# Editing a minibinder against ATP synthase subunit delta

The target was ATP synthase subunit delta from Spiroplasma.

Target sequence: MILNESIISNWGHALFSIAKKENKIESYMEQSNIIIEILKKNQGITKILTTPNIDLDKKLVIVDEVFSKFKFENYIINAIKILVRQKSFIYCRAIFKKLRKNLLEEKHILYGTIWSTVELSDDQIKKIEEKISKKLQENVILINKIDPKLIGGLQVIVKGNTFDGSLRGKLEAIKKSSISNRE

Starting binder sequence: MITRKEFEKKMAKLLKKLKKDPNNDEALEQIFDVMEEGSEDGVITDEDYAELLKMIIKIMAKK

Here is the predicted structure of the unmutated complex.
Amino acid sequence: MILNESIISNWGHALFSIAKKENKIESYMEQSNIIIEILKKNQGITKILTTPNIDLDKKLVIVDEVFSKFKFENYIINAIKILVRQKSFIYCRAIFKKLRKNLLEEKHILYGTIWSTVELSDDQIKKIEEKISKKLQENVILINKIDPKLIGGLQVIVKGNTFDGSLRGKLEAIKKSSISNRE
Amino acid sequence: MITRKEFEKKMAKLLKKLKKDPNNDEALEQIFDVMEEGSEDGVITDEDYAELLKMIIKIMAKK
């Protein structure tokens, strides 16, 4: 456990240092999100890339096939390949989560959640992000999560602040006499 | 057991081998072995370790 945290922290710091020096914080943050999501949804990739009986050359081809279509930064792809060569790919997702954390802290970005009854489009999410960012005077990024039972239809939670920004939510809140005004 | 000067001498030699041939898997494996020894012995800090990782990533990115 202690050794795992050192590997994750050191790799995350190394990649973060590269991103800063090359002034590519946004690019590295976006690509970290992509890698984290790919590995979360495709756990078989990690199993294949960590299996001891598969040839290294085949593993490196798989890395190229899985990741090349996203036009990742060269240093990111090479870091992934080093992790495969050193039999440390099991830490890959955690490393990129650490990198993402460091990048978010550097950008002073607040991460929040949009709870909605149905999936929101990227454009709808972007408009809500802009409104919340302006109100908080911070750089806010929102992840949409679905709750079919959500009263009011839409709720934004950012660092303990709760926002109901929809016109429908405003009307429902007025009719229900401050149902959610308590902490 | 390994001193800071011994660590630096070993690492410089191995990094030179990796720069000459980025596909040298033995050099790469030895680099990580020496880095782990230095970390366990307290000869290098976590910051030192991360700087070495950055150098390795950049060396291998040229290929």
């Amino acid at each position: 456990m202690i050794l795992n945290e050192s590997i994750i922290s050191n790799w995350g710091h190394a990649l973060f240092s590269i991103a800063k020096k090359e002034n590519k914080i946004e690019s590295y943050m976006e690509q970290s999100n992509i890698i984290i999501e790919i590995l979360k949804k495709n756990q078989g990739i990690t199993k294949i890339l960590t299996t001891p009986n598969i040839d290294l050359d085949k593993k490196l081809v798989i890395v190229d096939e899985v990741f090349s279509k996203f036009k990742f930064e060269n240093y990111i792809i090479n870091a992934i390949k080093i992790l495969v060569r050193q039999k440390s790919f099991i830490y890959c997702r955690a490393i990129f989560k650490k990198l993402r954390k460091n990048l978010l802290e550097e950008k002073h970005i607040l991460y929040g959640t949009i709870w909605s009854t149905v999936e929101l489009s990227d454009d709808q999410i972007k408009k809500i992000e802009e409104k919340i960012s302006k109100k908080l005077q911070e750089n806010v990024i929102l992840i949409n999560k679905i709750d079919p039972k959500l009263i009011g239809g839409l709720q934004v939670i950012v660092k303990g602040n709760t926002f109901d920004g929809s016109l429908r939510g405003k009307l429902e809140a007025i009719k229900k006499s401050s149902i959610s005004n308590r902490e | 057991m390994i001193t800071r000067k011994e660590f630096e001498k070993k690492m410089a030699k191995l990094l030179k081998k990796l720069k000459k041939d980025p596909n040298n898997d033995e050099a790469l494996e030895q680099i990580f072995d020496v880095m782990e020894e230095g970390s366990e012995d307290g000869v290098i800090t976590d910051e030192d370790y991360a700087e070495l990782l950055k150098m390795i990533i950049k060396i291998m990115a040229k290929k």

All structures and outcomes here were predicted by a model rather than measured, and real binding may differ.

## Round 1: E47Q

The binder's E47, on helix 3, had no lasting contact with the target. With glutamine in its place, the design ranked better and became the current lead.

Q47 found no partner either, and the only new feature was binder K63 approaching the similarly charged target R85. The contacts did not explain the gain.

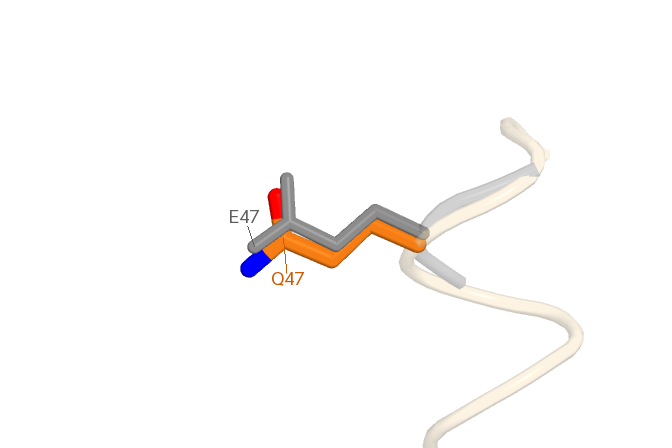
The E47Q site, with the old side chain in gray and the new in orange; target residues, blue in close-ups, were too distant to be drawn. The close-ups each come from a single predicted structure, whose polar contacts are dashed; the text follows the consensus of the predictions, so the two can differ.

## Round 2: L28Y, A50S, E51D and I57L

On binder helix 2, L28 lay against target R85 and Q86. On helix 3, A50 touched target H13, E51 grazed target S17, and I57 sat among target W11, I18, Y75, A79 and I82. Predicted affinity was lower with the four edits, and they were dropped.

L57 lost target I18 and a backbone hydrogen bond to target N78, while Y28 lost target Q86. S50 hydrogen-bonded to the backbone of target N10. Leucine's different branching may have suited the hydrophobic patch less well, although no edit could be blamed individually.

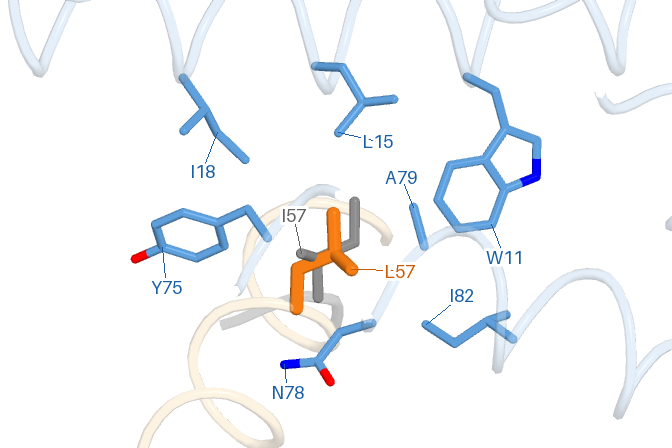
Binder edit I57L among target W11, L15, I18, Y75, N78, A79 and I82.

## Round 3: S39T and D46N

Binder S39, on helix 2, had no regular target partner, while D46, on helix 3, brushed target S6 and N10. The pair of edits was expected to enhance affinity and joined the current lead.

N46 settled against target N10, as did binder A50, whereas T39 stayed out of contact. A neutral amide costs less to withdraw from water than a carboxylate, which may have allowed the closer approach.

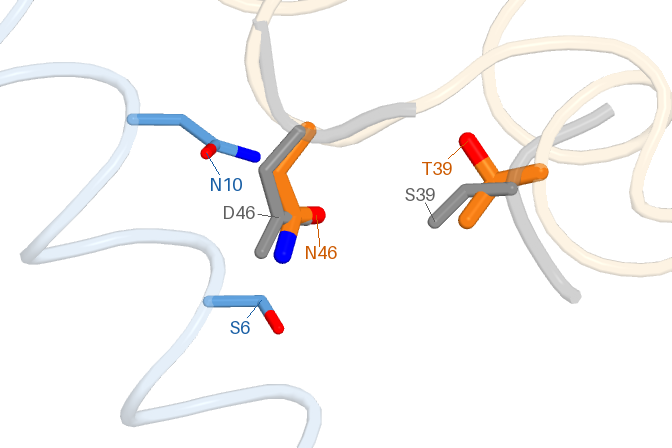
Binder edits D46N and S39T, with target S6 and N10.

## Round 4: E51D

This edit shortened an acidic side chain on binder helix 3 that had no persistent target contact. The variant ranked worse, so E51 stayed.

D51 also lacked a partner, and binder Q47 gained a hydrogen bond to target H13, so the contacts offered no reason for the decline. Aspartate's poorer fit to helical structure was one possibility.

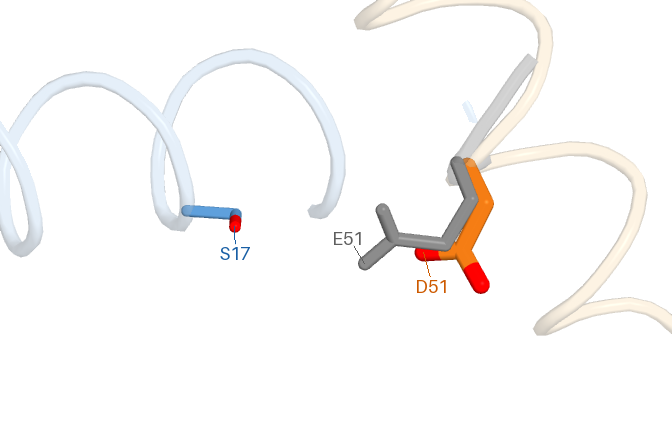
Binder edit E51D, with target S17.

## Round 5: L28I and A61I

Binder L28 rested on target R85 and Q86, and A61, near the end of helix 3, met target Y75 and N78. With isoleucine at both positions, predicted affinity was far lower, and the current lead stood.

The variant could not be placed reliably on the target, leaving its contacts unknown. A bulky side chain may have overfilled the space held by alanine, but L28I could also have contributed.

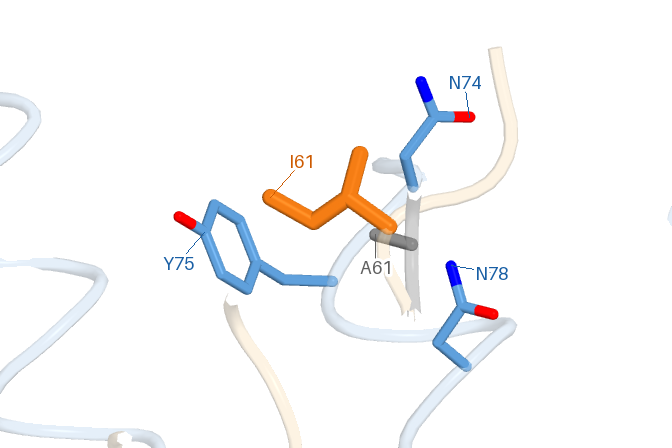
Binder edit A61I, with target N74, Y75 and N78.

## Round 6: Y49E and L53T

These positions lay one turn apart on binder helix 3, with Y49 against target N10 and L53 across target N10, W11 and A14. The design ranked far worse and was set aside.

E49 still reached target N10, but T53 kept only target W11 and A14. Exchanging two largely nonpolar side chains for smaller, polar ones probably buried less hydrophobic surface.

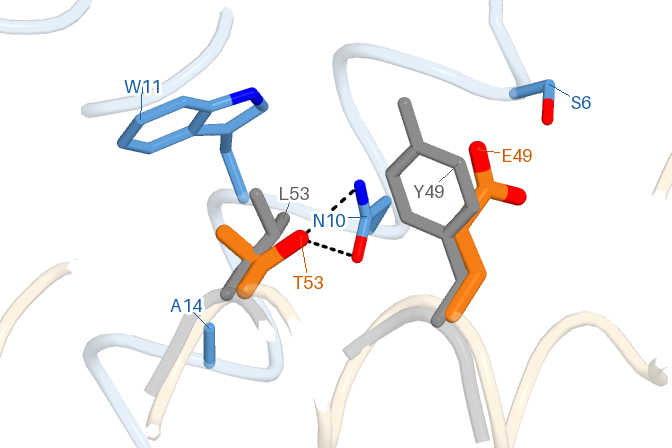
Binder edits L53T and Y49E, with target S6, N10, W11 and A14.

## Round 7: L53H, I56V, I57V and M60Y

All four edits fell on binder helix 3. L53 covered target N10, W11 and A14, and I57 nestled among target W11, L15, I18, Y75 and A79. I56 skimmed target N78 and I82, and M60 leaned on target I82. Together the edits were expected to reduce affinity greatly, and none was kept.

The binder shifted on the target. H53 hydrogen-bonded to target Y75, and Y60 spread over target N78, K81, I82 and R85, but V57 reached only target Y75 and I82. The new contacts apparently failed to compensate for a poorly filled hydrophobic patch.

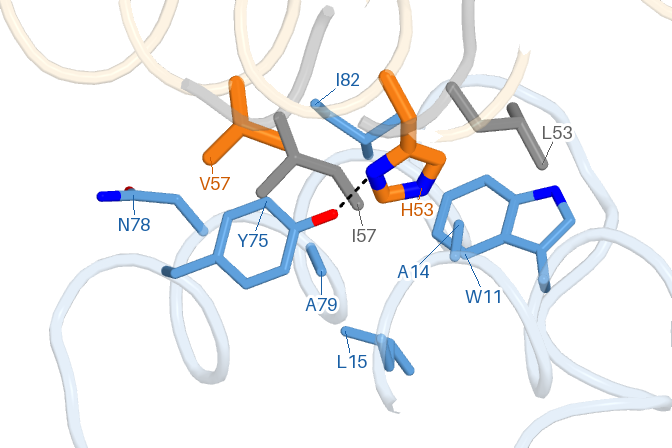
Binder edits I57V and L53H, with target W11, A14, L15, Y75, N78, A79 and I82.

## Round 8: D25L and F32L

On binder helix 2, D25 formed a salt bridge with target R85, and the ring of F32 met target W11, I82 and Q86. The double leucine variant ranked far worse than the current lead and was discarded.

L25 lay against target R85 without pairing with its charge, and L32 retained only target Q86. Binder K54 also lost its hydrogen bond to target S17. The missing salt bridge and the missing aromatic packing were both plausible causes.

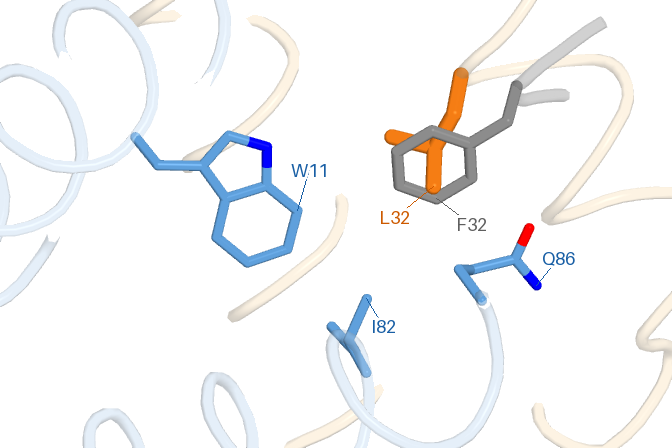
Binder edit F32L, with target W11, I82 and Q86.

## Round 9: D25Q and K58E

Binder D25 was paired with target R85, while K58, on helix 3, lay along target Y75. Predicted affinity was higher after these edits, and both were carried forward.

Q25 hydrogen-bonded to the side chain and backbone of target R85 and reached target L56. E58 kept its contact with target Y75 and added a salt bridge to target K21. Binder K54 lost its bond to target S17 and sat near that same lysine. Glutamine's longer reach, the new charge pair or both may have supplied the gain.

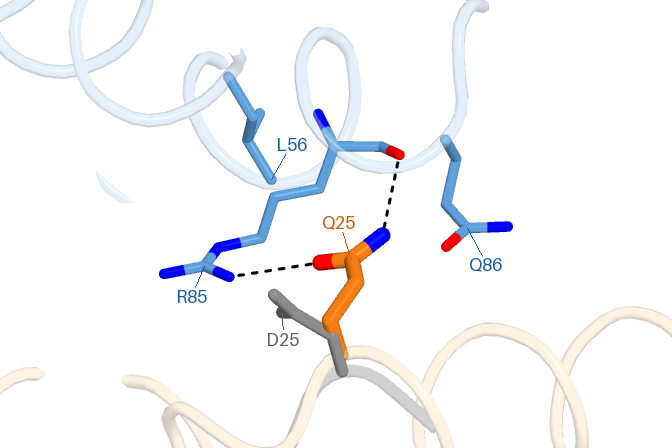
Binder edit D25Q, with target L56, R85 and Q86.

## Round 10: L53I

Binder L53, which touched target N10, W11 and A14, was exchanged for its isomer. Predicted affinity was essentially unchanged, and the current lead kept leucine.

I53 met the same target residues, suggesting that this site tolerated different branching when size and hydrophobicity were preserved.

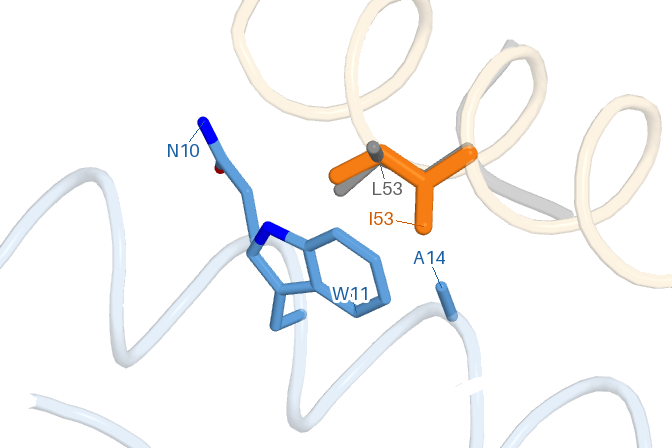
Binder edit L53I, with target N10, W11 and A14.

## Round 11: L18F, N23S, E29D and M60A

Binder L18, on helix 1, had no consistent target contact, and the loop residue N23 hydrogen-bonded to target R85. E29, on helix 2, just reached target Q86, while M60 touched target I82 and R85. The combination ranked better and became the current lead.

D29 formed a hydrogen bond to target Q86. F18 and S23 only grazed target R85, which now bonded to the backbone of binder P22. A60 still met target I82, though binder I57 lost its backbone bond to target N78. The rearranged polar contacts may have helped, but the edits' effects could not be separated.

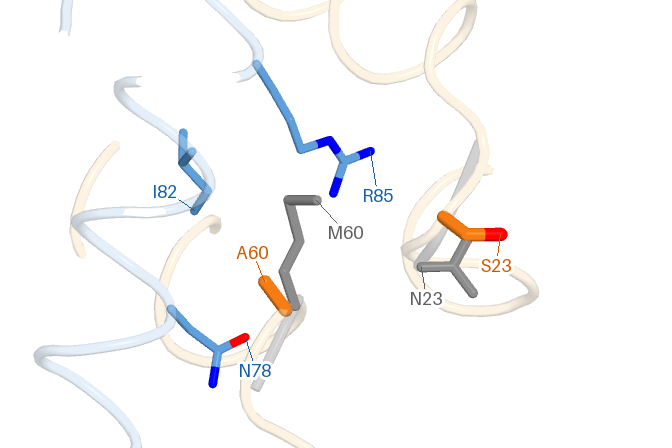
Binder edits M60A and N23S, with target N78, I82 and R85.

## Round 12: F32Q and A50N

Amide side chains replaced binder F32, which contacted target W11, I82 and Q86, and A50, which contacted target N10 and H13. The edits were expected to reduce affinity and were not adopted.

Q32 kept only target Q86, and N50 only target N10. The hydrogen bond from binder D29 to target Q86 also disappeared. As in round 8, removing the ring broke contact with target W11 and I82, a likely part of the cost.

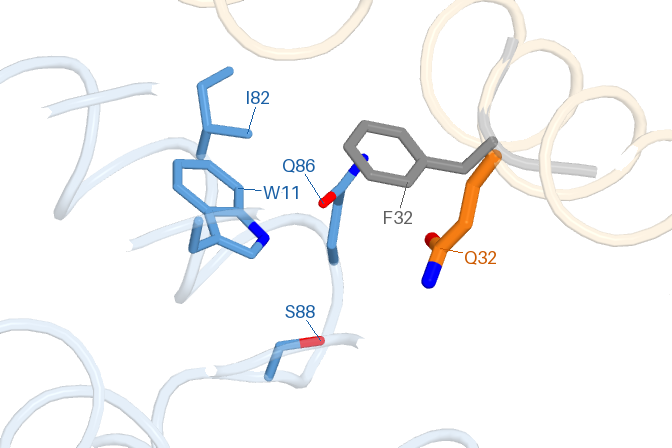
Binder edit F32Q, with target W11, I82, Q86 and S88.

## Round 13: I31L and K54A

Binder I31, on helix 2, made no sustained target contact, whereas K54, on helix 3, rested on target I18 near the positive charge of target K21. The variant ranked about level with the current lead, which was retained.

A54 touched target A14 and I18, L31 remained out of contact, and binder L53 lost target N10. Relief of charge repulsion may have been offset by that loss, or both may have mattered little.

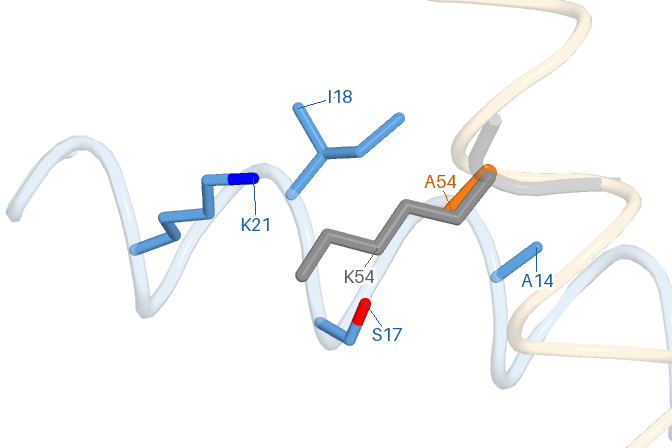
Binder edit K54A, with target A14, S17, I18 and K21.

## Round 14: F18L, F32V, A50I and L53Y

Binder F18 brushed target R85, and F32 spanned target W11, I82 and Q86. A50 faced target N10 and H13, and L53 covered target N10, W11 and A14. Predicted affinity was much lower with these edits, and all were dropped.

L18 still brushed target R85, but V32 lost target W11 and I82. I50 gained target A14 as Y53 lost it. Binder N46 and K54 formed new hydrogen bonds to target N10 and S17, respectively. These may have been outweighed by the loss of the F32 ring or by crowding along helix 3.

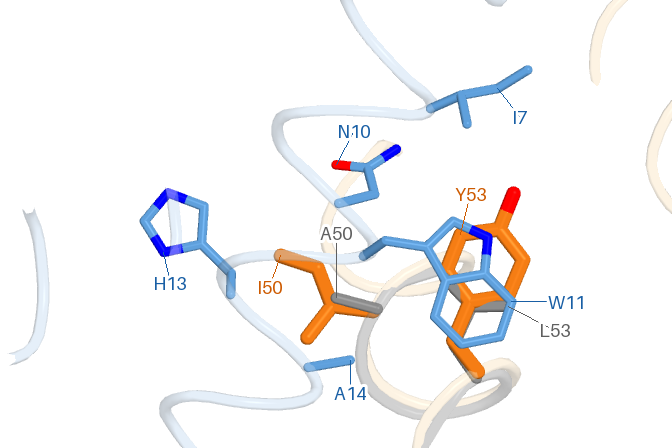
Binder edits L53Y and A50I, with target I7, N10, W11, H13 and A14.

## Round 15: K20A

This edit removed a positive charge from binder helix 1, where K20 had no stable target partner. The ranking hardly moved, and lysine stayed.

A20 was likewise out of contact, consistent with a position that contributed little to recognition.

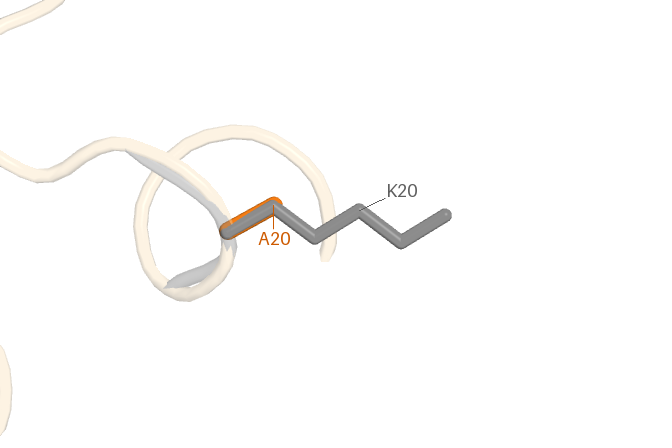
Binder edit K20A, with no target residue near enough to be drawn.

## Round 16: L53K

Lysine replaced binder L53, which lay against target N10, W11 and A14. This single edit was expected to reduce affinity sharply, and the current lead was unchanged.

The model found no dependable arrangement for the complex. Burying a charge beside target W11 and A14 without an acidic partner would be costly, which probably explained why lysine fared so differently from isoleucine.

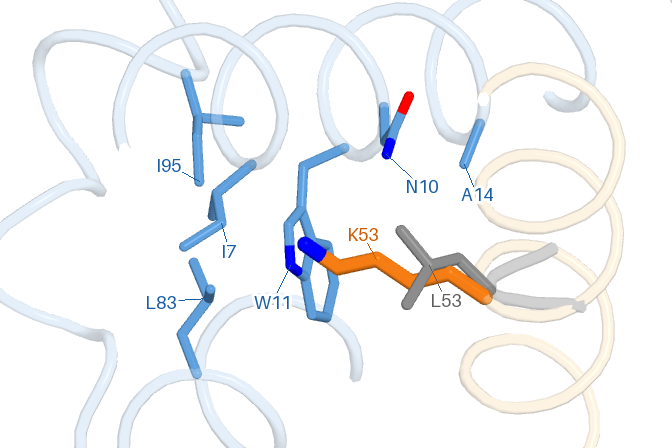
Binder edit L53K laid onto the earlier design's pose, with target I7, N10, W11, A14, L83 and I95.

## Round 17: I56R

Binder I56, on helix 3, made only glancing contact with target I82. The arginine variant ranked far worse and was not kept.

Its placement on the target was too uncertain for contacts to be assigned. Losing so light a contact hardly accounted for the result. Isoleucine may have supported the binder's own fold, or the long, charged arginine may have disturbed the neighboring hydrophobic interface.

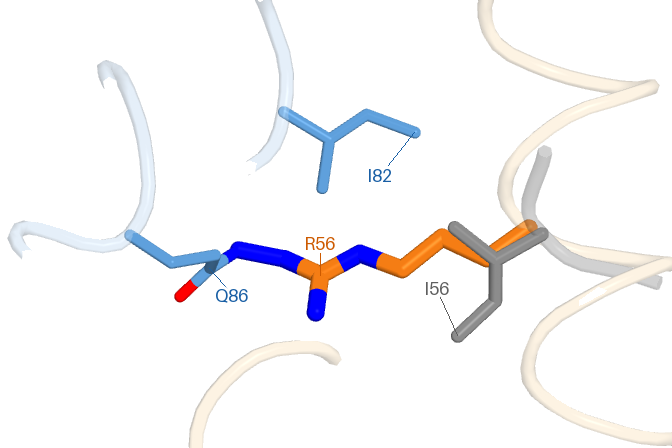
Binder edit I56R, with target I82 and Q86.

## The final design

The best design was the one from round 11, which ranked far better than the start and had a confidently predicted interface. It carried L18F, N23S, D25Q, E29D, S39T, D46N, E47Q, K58E and M60A.

Final binder sequence: MITRKEFEKKMAKLLKKFKKDPSNQEALDQIFDVMEEGTEDGVITNQDYAELLKMIIEIAAKK

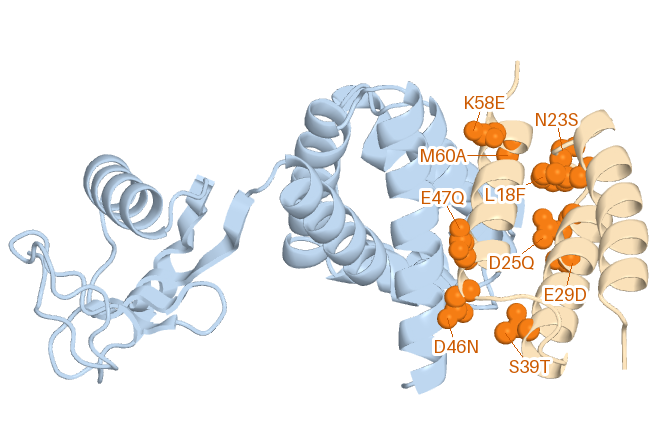
The whole final complex, with the target in pale blue, the binder in pale orange and side chains that differ from the start as orange spheres.

## What the predictions favored

The predictions favored a hydrophobic center formed by binder F32, L53 and I57 around target W11, A14, I18, Y75 and I82. Position 53 accepted leucine or isoleucine. Phenylalanine at 32 and isoleucine at 57 appeared preferable, although they were only ever replaced alongside other edits.

Around that center, the better designs offered complementary polar groups: binder Q25 and the P22 backbone for target R85, D29 for target Q86, N46 for target N10, and E58 for target K21. They also kept binder L28 against target R85 and Q86 and Y49 against target N10, while alanine sufficed at binder positions 50, 60 and 61. These preferences, too, came from combined edits.

The clearest things to avoid in the binder were lysine at 53, arginine at 56 and, less severely, aspartate at 51. Designs that shrank the central side chains or made them polar also ranked worse, even when they gained hydrogen bonds elsewhere.